An arginine in a short helix near the N-terminus of the target, bacterial large ribosomal subunit protein uL23, sits among several side chains of the starting binder, an antibody Fv. The structures and rankings that follow all come from computation, and none is a measurement.

Target sequence: MEARDVILRPVVTESSMADIDDKRYTFDVDTRATKTQIKSAIEEIFDVKVIKLNVMNVKGHLKRQGRYSGYTKKRRKAIVTLSADSKEIKLFNEE

Starting Fv: VH: EVKLEESGGGLVQPGGSMKLSCVASGFTFSRLYMNWVRQSPEKGLEWVAEIATKARKYGTHYAESVKGRFTISRDDSKSSVYLQMNNLRPEDTGIYYCTRMYFNASDYWGQGTLVTVSA VL: DIVLTQSPASLAVSLGQRATISCRASESLSDSYYIRLNWFQQKPGQPPKLLIYSVDDLESGVPARFSGSGSGTDFSLNIHPMEEDDIAMYFCQQRSGNSYTFGGGTKLEIK

Predicted starting complex, target first:
């Protein structure tokens, strides 16, 4: 799995943007991706050093009709923490 | 502001050669894959070529219709991507766009440069 | 290569109504949880502009009246309510491995 297939898109929310000050970045990742694949992909794409990686599986949104509910497509998110001396990750094409 | 600016198009006879250029600014050019996509009334939008980053050893991929005739290259120090087109055919006529791949989508396209292959 | 067939080729919709554009793939795109199917808008004299990526995710700055859906071989772009600014050509696009294909396009007009 190529690095660009492992990392789908950066997650940009008020919460994730606040975490950038602490060198933490959140990404949507392929649901089959292992922690090792995610770490390697981020380090390749951004030329950074990841010192901590947390992953979480996020359920899709719930679709309901009474007792007939189900989840749409699930997502896998990764929160990477960079080393203090690592380059920043540019999420928005900022200079 | 992201900008992609193509140049080098024009009129060329069948069998001729032409080199297109695209200059990028406003983003970290060296970190993103770059593509050429062409558009004609007869065939619509057609992907032409892709070039990877330094980390991927600048690997290239081509549409079958241009393989062996076209060469994509990049110069990260000039934030530029190029398309060398050889043995041109009338069916290569179209507007050629430079695009960047922001992860898995062509999120920004240049204005295009017109290539006309005609006797 | 995966062929994308768009329908209709041309569509006229009244202001405020719903426009629906279909994109059908020659083989299933649902082999992974992340389907690489995108939608582009192109106005006369301009390059294509990304509207929707990954089936149903809106690109930044795109109005919420645009939406995408689908799975397997069948995908659609939906515009509701239709506005004058939405007069354009619309293209779907997919990526499979290192190869890309586009749909033939749909011209959207005001009725």
């Amino acid at each position: 799995m190529e690095a660009r297939d492992v990392i789908l898109r950066p997650v940009v929310t008020e919460s994730s943007m606040a975490d950038i000050d602490d060198k933490r970045y959140t990404f949507d990742v392929d649901t089959r991706a292992t922690k090792t694949q995610i770490k390697s992909a981020i380090e390749e794409i951004f030329d950074v050093k990841v010192i901590k990686l947390n992953v979480m599986n996020v359920k899709g949104h719930l679709k309901r009709q009474g007792r007939y509910s189900g989840y749409t497509k699930k997502r896998r998110k990764a929160i990477v923490t960079l080393s203090a001396d690592s380059k920043e990750i540019k999420l928005f094409n900022e200079e | 502001e992201v900008k992609l600016e193509e140049s080098g198009g024009g009129l060329v006879q069948p069998g001729g050669s032409m080199k297109l250029s695209c200059v990028a600014s406003g983003f970290t050019f060296s970190r993103l894959y770059m593509n050429w996509v062409r558009q004609s009334p007869e065939k619509g939008l057609e992907w032409v070529a892709e070039i990877a980053t330094k980390a991927r050893k600048y690997g290239t991929h081509y549409a079958e219709s241009v393989k062996g005739r076209f060469t994509i290259s990049r110069d990260d120090s000039k934030s530029s991507v190029y398309l060398q087109m050889n043995n041109l055919r009338p069916e290569d006529t179209g507007i050629y766009y430079c695009t960047r791949m922001y992860f898995n989508a062509s999120d920004y396209w240049g204005q295009g440069t017109l290539v006309t292959v005609s006797a | 290569d995966i062929v994308l067939t768009q329908s209709p080729a041309s569509l006229a919709v009244s202001l405020g109504q719903r426009a629906t554009i279909s994109c059908r793939a020659s083989e299933s795109l649902s082999d992974s949880y992340y389907i690489r199917l995108n939608w582009f808008q192109q106005k006369p004299g301009q390059p294509p502009k990304l509207l929707i990526y990954s089936v149903d995710d809106l690109e930044s700055g795109v109005p919420a009246r645009f939406s995408g859906s689908g799975s397997g071989t069948d995908f659609s772009l939906n515009i509701h309510p239709m506005e004058e600014d939405d007069i354009a050509m619309y293209f779907c696009q997919q990526r499979s491995g290192n190869s890309y294909t586009f749909g033939g396009g749909t011209k959207l007009e005001i009725k």

HC and LC mark the binder's heavy and light chains, each numbered sequentially rather than by an antibody scheme. That arginine is target Arg4, and it meets HC Tyr33, HC Glu50, LC Arg95 and LC Tyr100. Nearby, HC Phe103 rests on target Ile7, Leu8, Arg9, Pro10 and Phe46. Each variant is built on the baseline, the best design so far, and compared with it.

What does HC Tyr33Leu + HC Arg56Lys do, in CDR-H1 and CDR-H2?

Result: The variant ranks far lower. In the baseline, HC Tyr33 lies against target Arg4 and HC Arg56 forms a salt bridge with target Glu44. Leucine gives up the aromatic face, while lysine keeps the charge but has fewer hydrogen-bond donors. No reliable model of the complex emerges, and either substitution could be responsible.

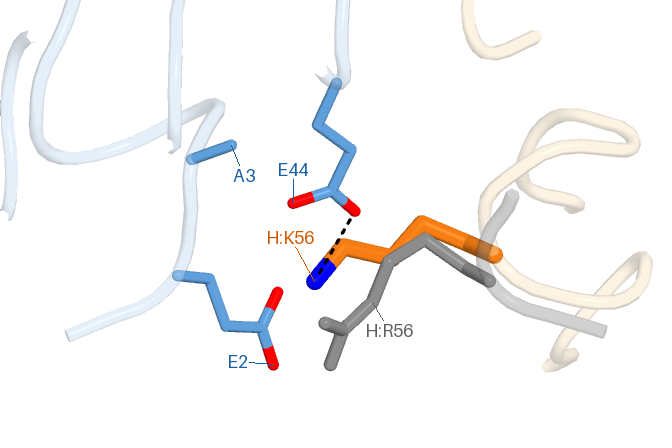
HC Arg56Lys beside target Glu2, Ala3 and Glu44, with the old side chain gray, the new one orange and target residues blue. Throughout, dashed lines are the polar contacts of just the one model drawn; a bond that most other predictions lack is treated as absent in the text.

How does LC Tyr53Gln + LC Asn98Gln fare, in the framework and CDR-L3?

Result: It ranks far below the baseline, with no trustworthy placement on the target. LC Tyr53 rests against target Arg9, whereas LC Asn98 only grazes target Glu2 and Arg4. Losing the ring is the likelier cause, though the pair cannot separate the two.

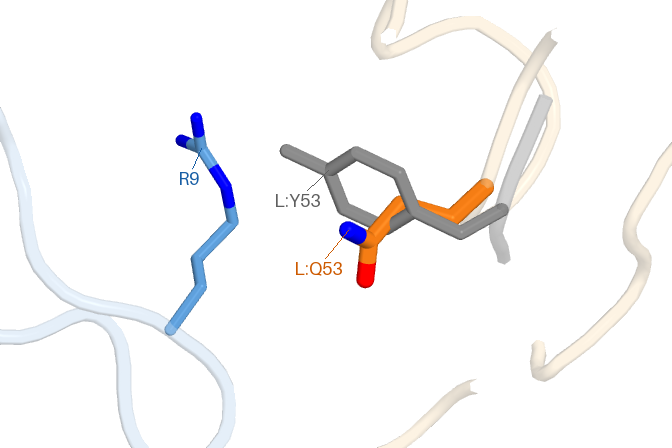
LC Tyr53Gln with target Arg9.

What follows from LC Arg95Met, in CDR-L3?

Result: This variant ranks far lower, and its binding mode is uncertain. LC Arg95 lies against target Arg4, despite their like charges, and forms a salt bridge with target Asp5. Methionine removes the potential repulsion but cannot pair with aspartate, which suggests that the salt bridge is worth more than the repulsion costs.

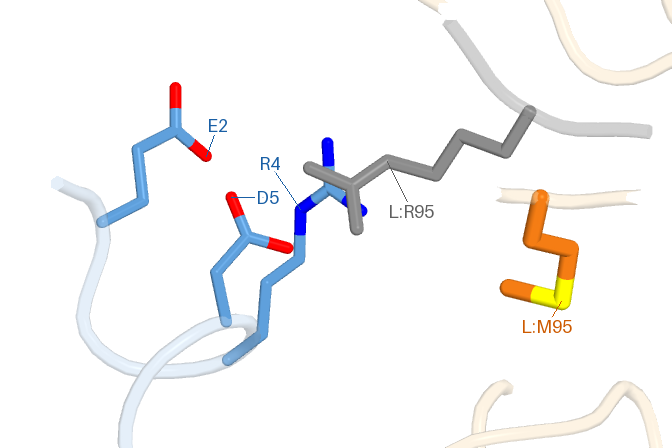
LC Arg95Met near target Glu2, Arg4 and Asp5.

Where does HC Tyr102Trp + LC Tyr100Lys rank, with a change in each CDR3?

Result: Far lower, and without a dependable model. HC Tyr102 contacts target Arg9 and hydrogen-bonds to the backbone of target Leu91, while LC Tyr100 hydrogen-bonds to target Arg4. Tryptophan adds bulk and lacks the hydroxyl, and lysine brings positive charge toward an arginine. Either could be harmful.

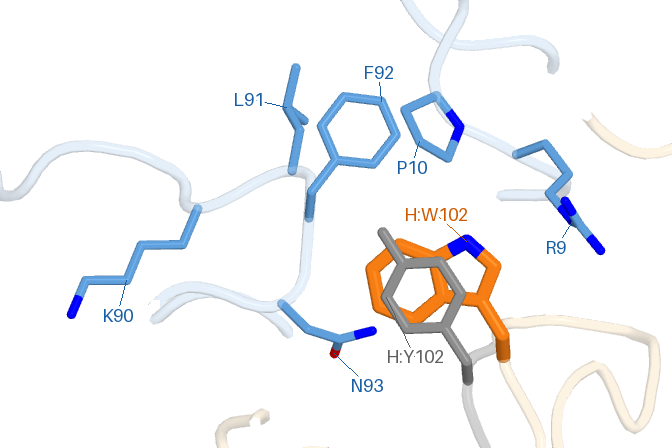
HC Tyr102Trp among target Arg9, Pro10 and Lys90 through Asn93.

What is the effect of HC Phe27Thr + HC Arg31Phe, both in CDR-H1?

Result: The pair ranks higher and becomes the baseline. HC Arg31 had contacted target Phe46, hydrogen-bonded to the backbone of target Ile45 and Phe46, and paired with target Asp47, but it also sat near the positive target Lys87. HC Phe31 keeps only the packing on Phe46. HC Thr27 brushes target Asn93, much as its predecessor did. Aromatic packing without a nearby like charge may explain the gain, but neither substitution is tested alone.

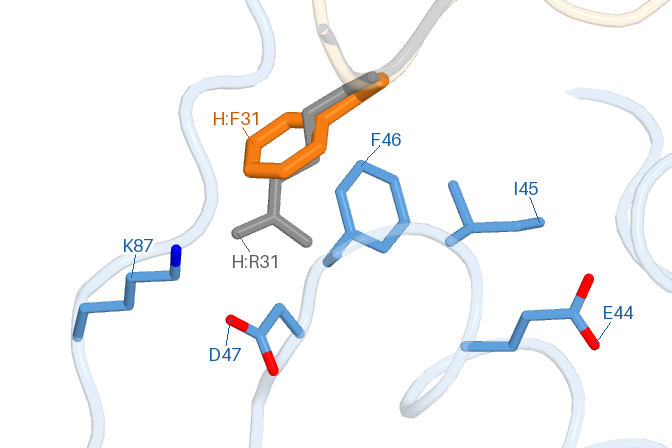
HC Arg31Phe beside target Glu44, Ile45, Phe46, Asp47 and Lys87.

What happens with HC Tyr102Glu, in CDR-H3?

Result: The variant ranks far lower and yields no convincing complex. Glutamate could in principle pair with target Arg9, but it removes the ring that lay against that residue and the tyrosine that bonded to the target Leu91 backbone. Tyrosine's shape and hydrogen bonding appear more useful here than an opposite charge.

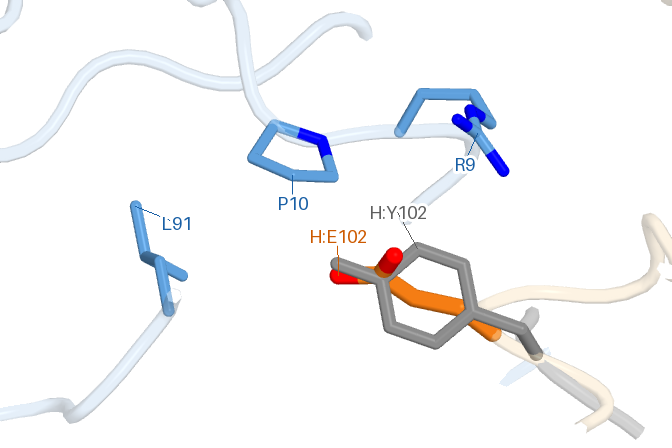
HC Tyr102Glu near target Arg9, Pro10 and Leu91.

How does HC Arg100Tyr + LC Glu59Thr compare, in CDR-H3 and CDR-L2?

Result: It ranks about level, so the baseline stays. HC Tyr100 retains the arginine's hydrogen bond to target Asn93 and adds packing there, while LC Thr59 gives up a salt bridge with target Arg9. HC Tyr102 also shifts from target Arg9 and Leu91 toward Lys90, Phe92 and Asn93. Gains and losses may cancel, or each may be small.

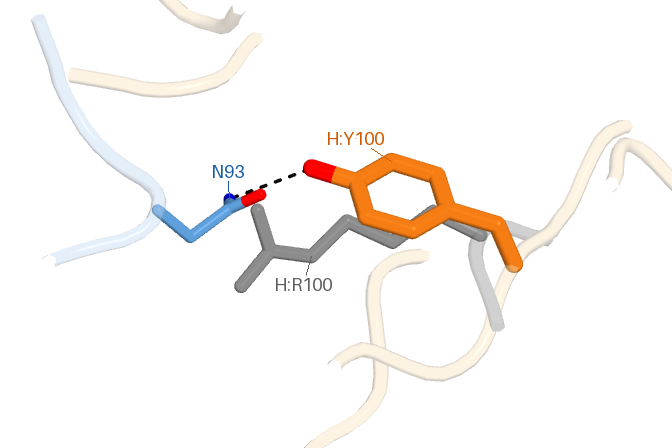
HC Arg100Tyr with target Asn93.

What about LC Tyr53Glu, in the framework?

Result: It falls far down the ranking, with no credible docked structure. This single substitution shows that the tyrosine beside target Arg9 matters, even when its replacement offers a complementary charge. Along with the earlier glutamine variant, it suggests that a flat ring supports the arginine better than a flexible polar chain does.

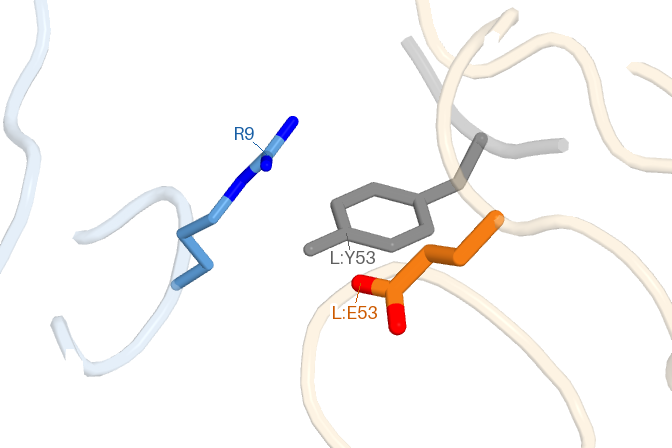
LC Tyr53Glu with target Arg9.

What does HC Ala105Glu do, in CDR-H3?

Result: This variant ranks far higher and is the new baseline. Alanine scarcely reached target Arg9, whereas the longer glutamate lies against it, plausibly adding charge complementarity without sacrificing a ring.

The interface also rearranges. HC Val2 meets target Glu94, HC Gly26 makes a backbone-to-backbone hydrogen bond with target Glu95, and HC Thr27 bonds to the target Asn93 backbone. HC Tyr102 leaves target Arg9 and Leu91, and LC Asp57 loses its salt bridge with target Arg75. Part of the gain may therefore come from the new hold on the target's C-terminal tail.

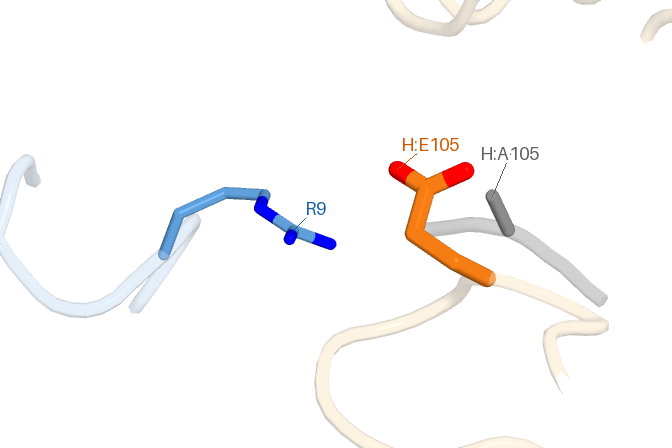
HC Ala105Glu with target Arg9.

How does HC Met101Glu + LC Ser99Ile fare, in CDR-H3 and CDR-L3?

Result: The variant ranks higher, and both substitutions pass into the baseline. Neither original residue had a lasting contact with the target. HC Glu101 now forms a salt bridge with target Arg4, while LC Ile99 still makes no stable contact. HC Phe103 also gains packing on target Leu91, and HC Asn104 bonds to the target Leu8 backbone. The salt bridge is the most direct explanation, although a contribution from the isoleucine cannot be excluded.

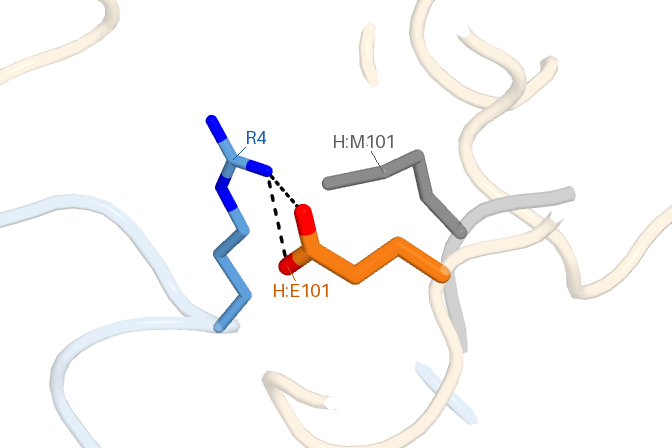
HC Met101Glu with target Arg4.

What follows from LC Asn98Arg, in CDR-L3?

Result: It ranks lower. In this baseline, LC Asn98 hydrogen-bonds to target Glu2. Arginine turns that into a salt bridge but places positive charge near target Arg4, and LC Asp57 loses a salt bridge with target Lys73. The new ion pair apparently does not repay those costs.

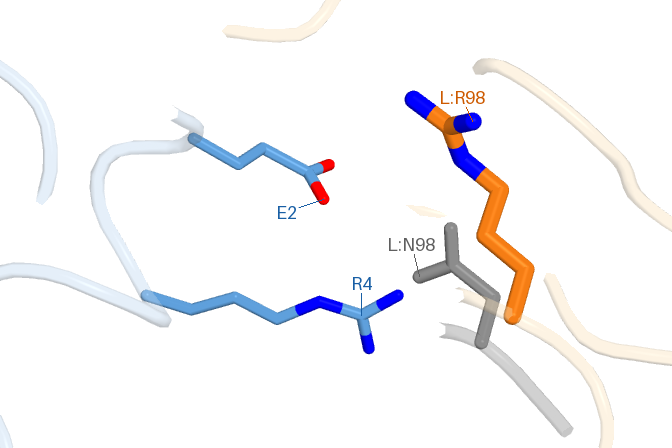
LC Asn98Arg near target Glu2 and Arg4.

What is the effect of HC Thr27Ser, in CDR-H1?

Result: The variant ranks far lower. HC Thr27 hydrogen-bonds to both the side chain and the backbone of target Asn93, but serine only skims Asn93 and Glu94. The tail slips, so that HC Gly26 pairs with target Glu94 instead of Glu95, and HC Thr28 loses its bond to target Lys90. Threonine's methyl group may hold the hydroxyl in a useful orientation.

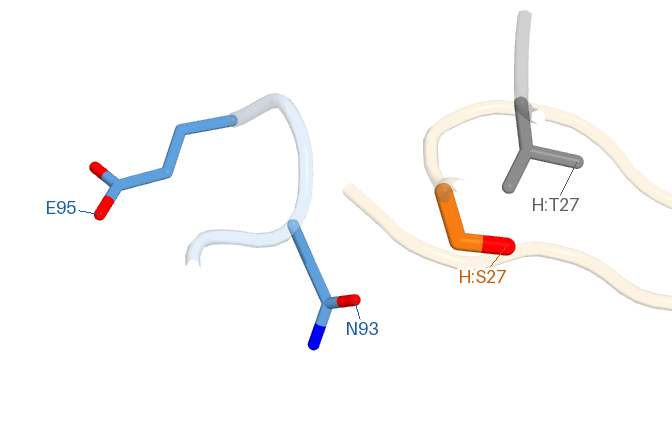
HC Thr27Ser near target Asn93 and Glu95.

Where does HC Thr27Asp + HC Tyr108Thr rank, in CDR-H1 and CDR-H3?

Result: Far below the baseline. HC Asp27 gains a salt bridge with target Lys90 and bonds to target Asn93 through its own backbone, but it sits near the negative target Glu94. HC Thr108 loses the tyrosine's packing and hydrogen bond with Glu94, and HC Glu1 and Gly26 release the target Glu95 backbone. Both substitutions could be unsettling the tail.

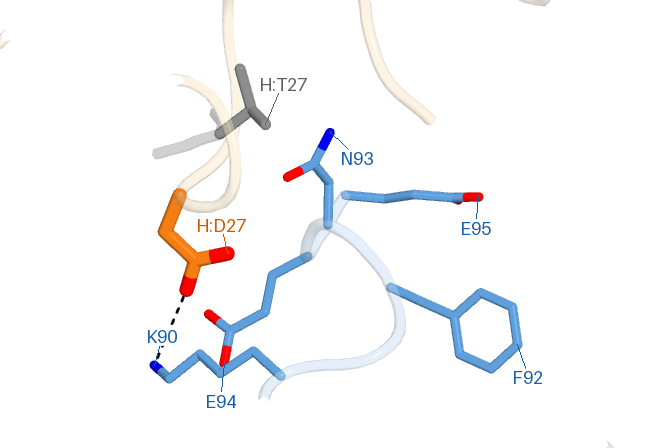
HC Thr27Asp among target Lys90 and Phe92 through Glu95.

What happens with HC Gly26Pro + HC Tyr102Gly, in CDR-H1 and CDR-H3?

Result: This pair ranks far lower. Proline, which is rigid and has no backbone NH, loses the glycine's hydrogen bond with target Glu95. By now HC Tyr102 lies against target Phe46, Lys90, Phe92 and Asn93 and bonds to the Lys90 backbone, and glycine keeps none of this. Neighboring tail contacts disappear too, and the loss cannot be divided between the substitutions.

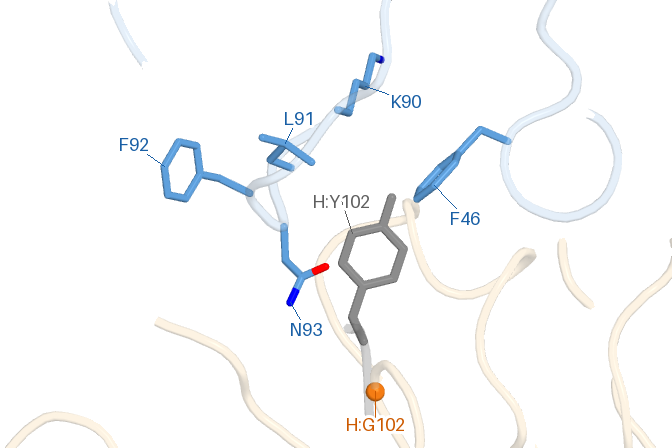
HC Tyr102Gly near target Phe46 and Lys90 through Asn93.

How does HC Tyr33Gln + HC Arg100His compare, in CDR-H1 and CDR-H3?

Result: It ranks far lower, and the complex cannot be modelled with confidence. HC Tyr33 lies against target Arg4 and hydrogen-bonds to target Glu2, while HC Arg100 reaches the backbone of target Phe92 and Asn93. Glutamine lacks the ring, and histidine is shorter than arginine. An earlier variant tolerated tyrosine at HC 100, so suspicion leans toward HC 33, though histidine may behave differently.

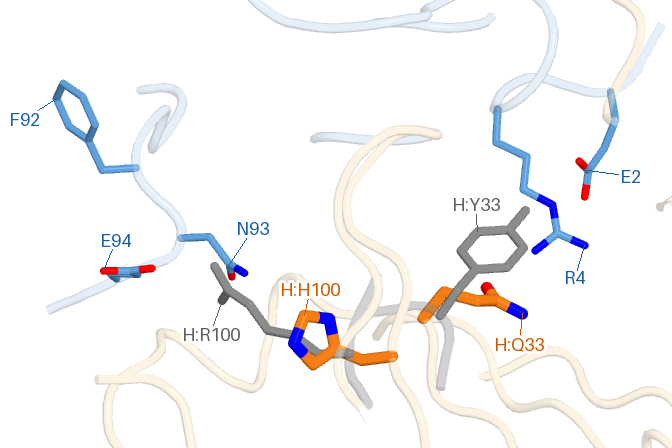
HC Tyr33Gln + HC Arg100His with target Glu2, Arg4, Phe92, Asn93 and Glu94.

What does LC Tyr33Phe + LC Arg95Ser do, in CDR-L1 and CDR-L3?

Result: The variant ranks far lower, with no well-defined pose. Phenylalanine preserves the ring that rests on target Arg32, but serine can replace neither the salt bridge with target Asp5 nor the packing on target Arg4. The earlier methionine result makes LC 95 the likelier cause, leaving the role of the tyrosine hydroxyl unresolved.

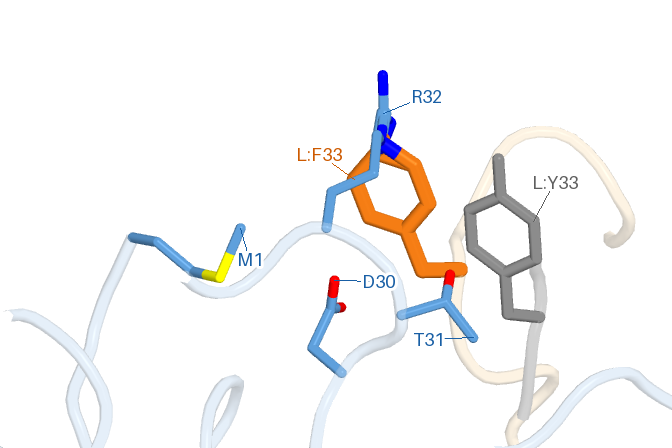
LC Tyr33Phe near target Met1, Asp30, Thr31 and Arg32.

The best design overall carries HC Phe27Thr + HC Arg31Phe + HC Met101Glu + HC Ala105Glu + LC Ser99Ile. It ranks far higher than the start, and its interface is predicted with confidence.

Final Fv: VH: EVKLEESGGGLVQPGGSMKLSCVASGTTFSFLYMNWVRQSPEKGLEWVAEIATKARKYGTHYAESVKGRFTISRDDSKSSVYLQMNNLRPEDTGIYYCTREYFNESDYWGQGTLVTVSA VL: DIVLTQSPASLAVSLGQRATISCRASESLSDSYYIRLNWFQQKPGQPPKLLIYSVDDLESGVPARFSGSGSGTDFSLNIHPMEEDDIAMYFCQQRSGNIYTFGGGTKLEIK

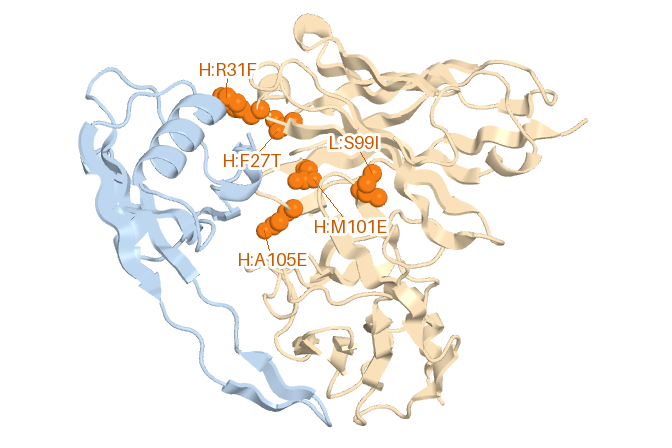
The whole final complex, with the target pale blue, the binder pale orange and side chains that differ from the start as orange spheres.

The predictions favor a binder that meets target Arg4 and Arg9 with both rings and acids. Arg4 takes HC Tyr33 alongside HC Glu50 and Glu101. Arg9 takes LC Tyr53 alongside HC Glu105, which forms a salt bridge with it in the final model. Target Asp5 is paired with LC Arg36 and Arg95, and the hydrophobic patch around target Phe46 is covered by HC Phe31, Tyr102 and Phe103.

At the target's tail, the models favor precise hydrogen bonding and close packing: threonine at HC 27 for Asn93, tyrosine at HC 108 for Glu94, and glycine at HC 26 for the Glu95 backbone, although the last two are tested only in pairs.

The predictions argue against trading the tyrosines at LC 53 or HC 102 for acids, removing LC Arg95, replacing HC Thr27 with serine, or adding positive charge near target Arg4. They favor glutamate where a binder position has little contact and an arginine of the target is within reach.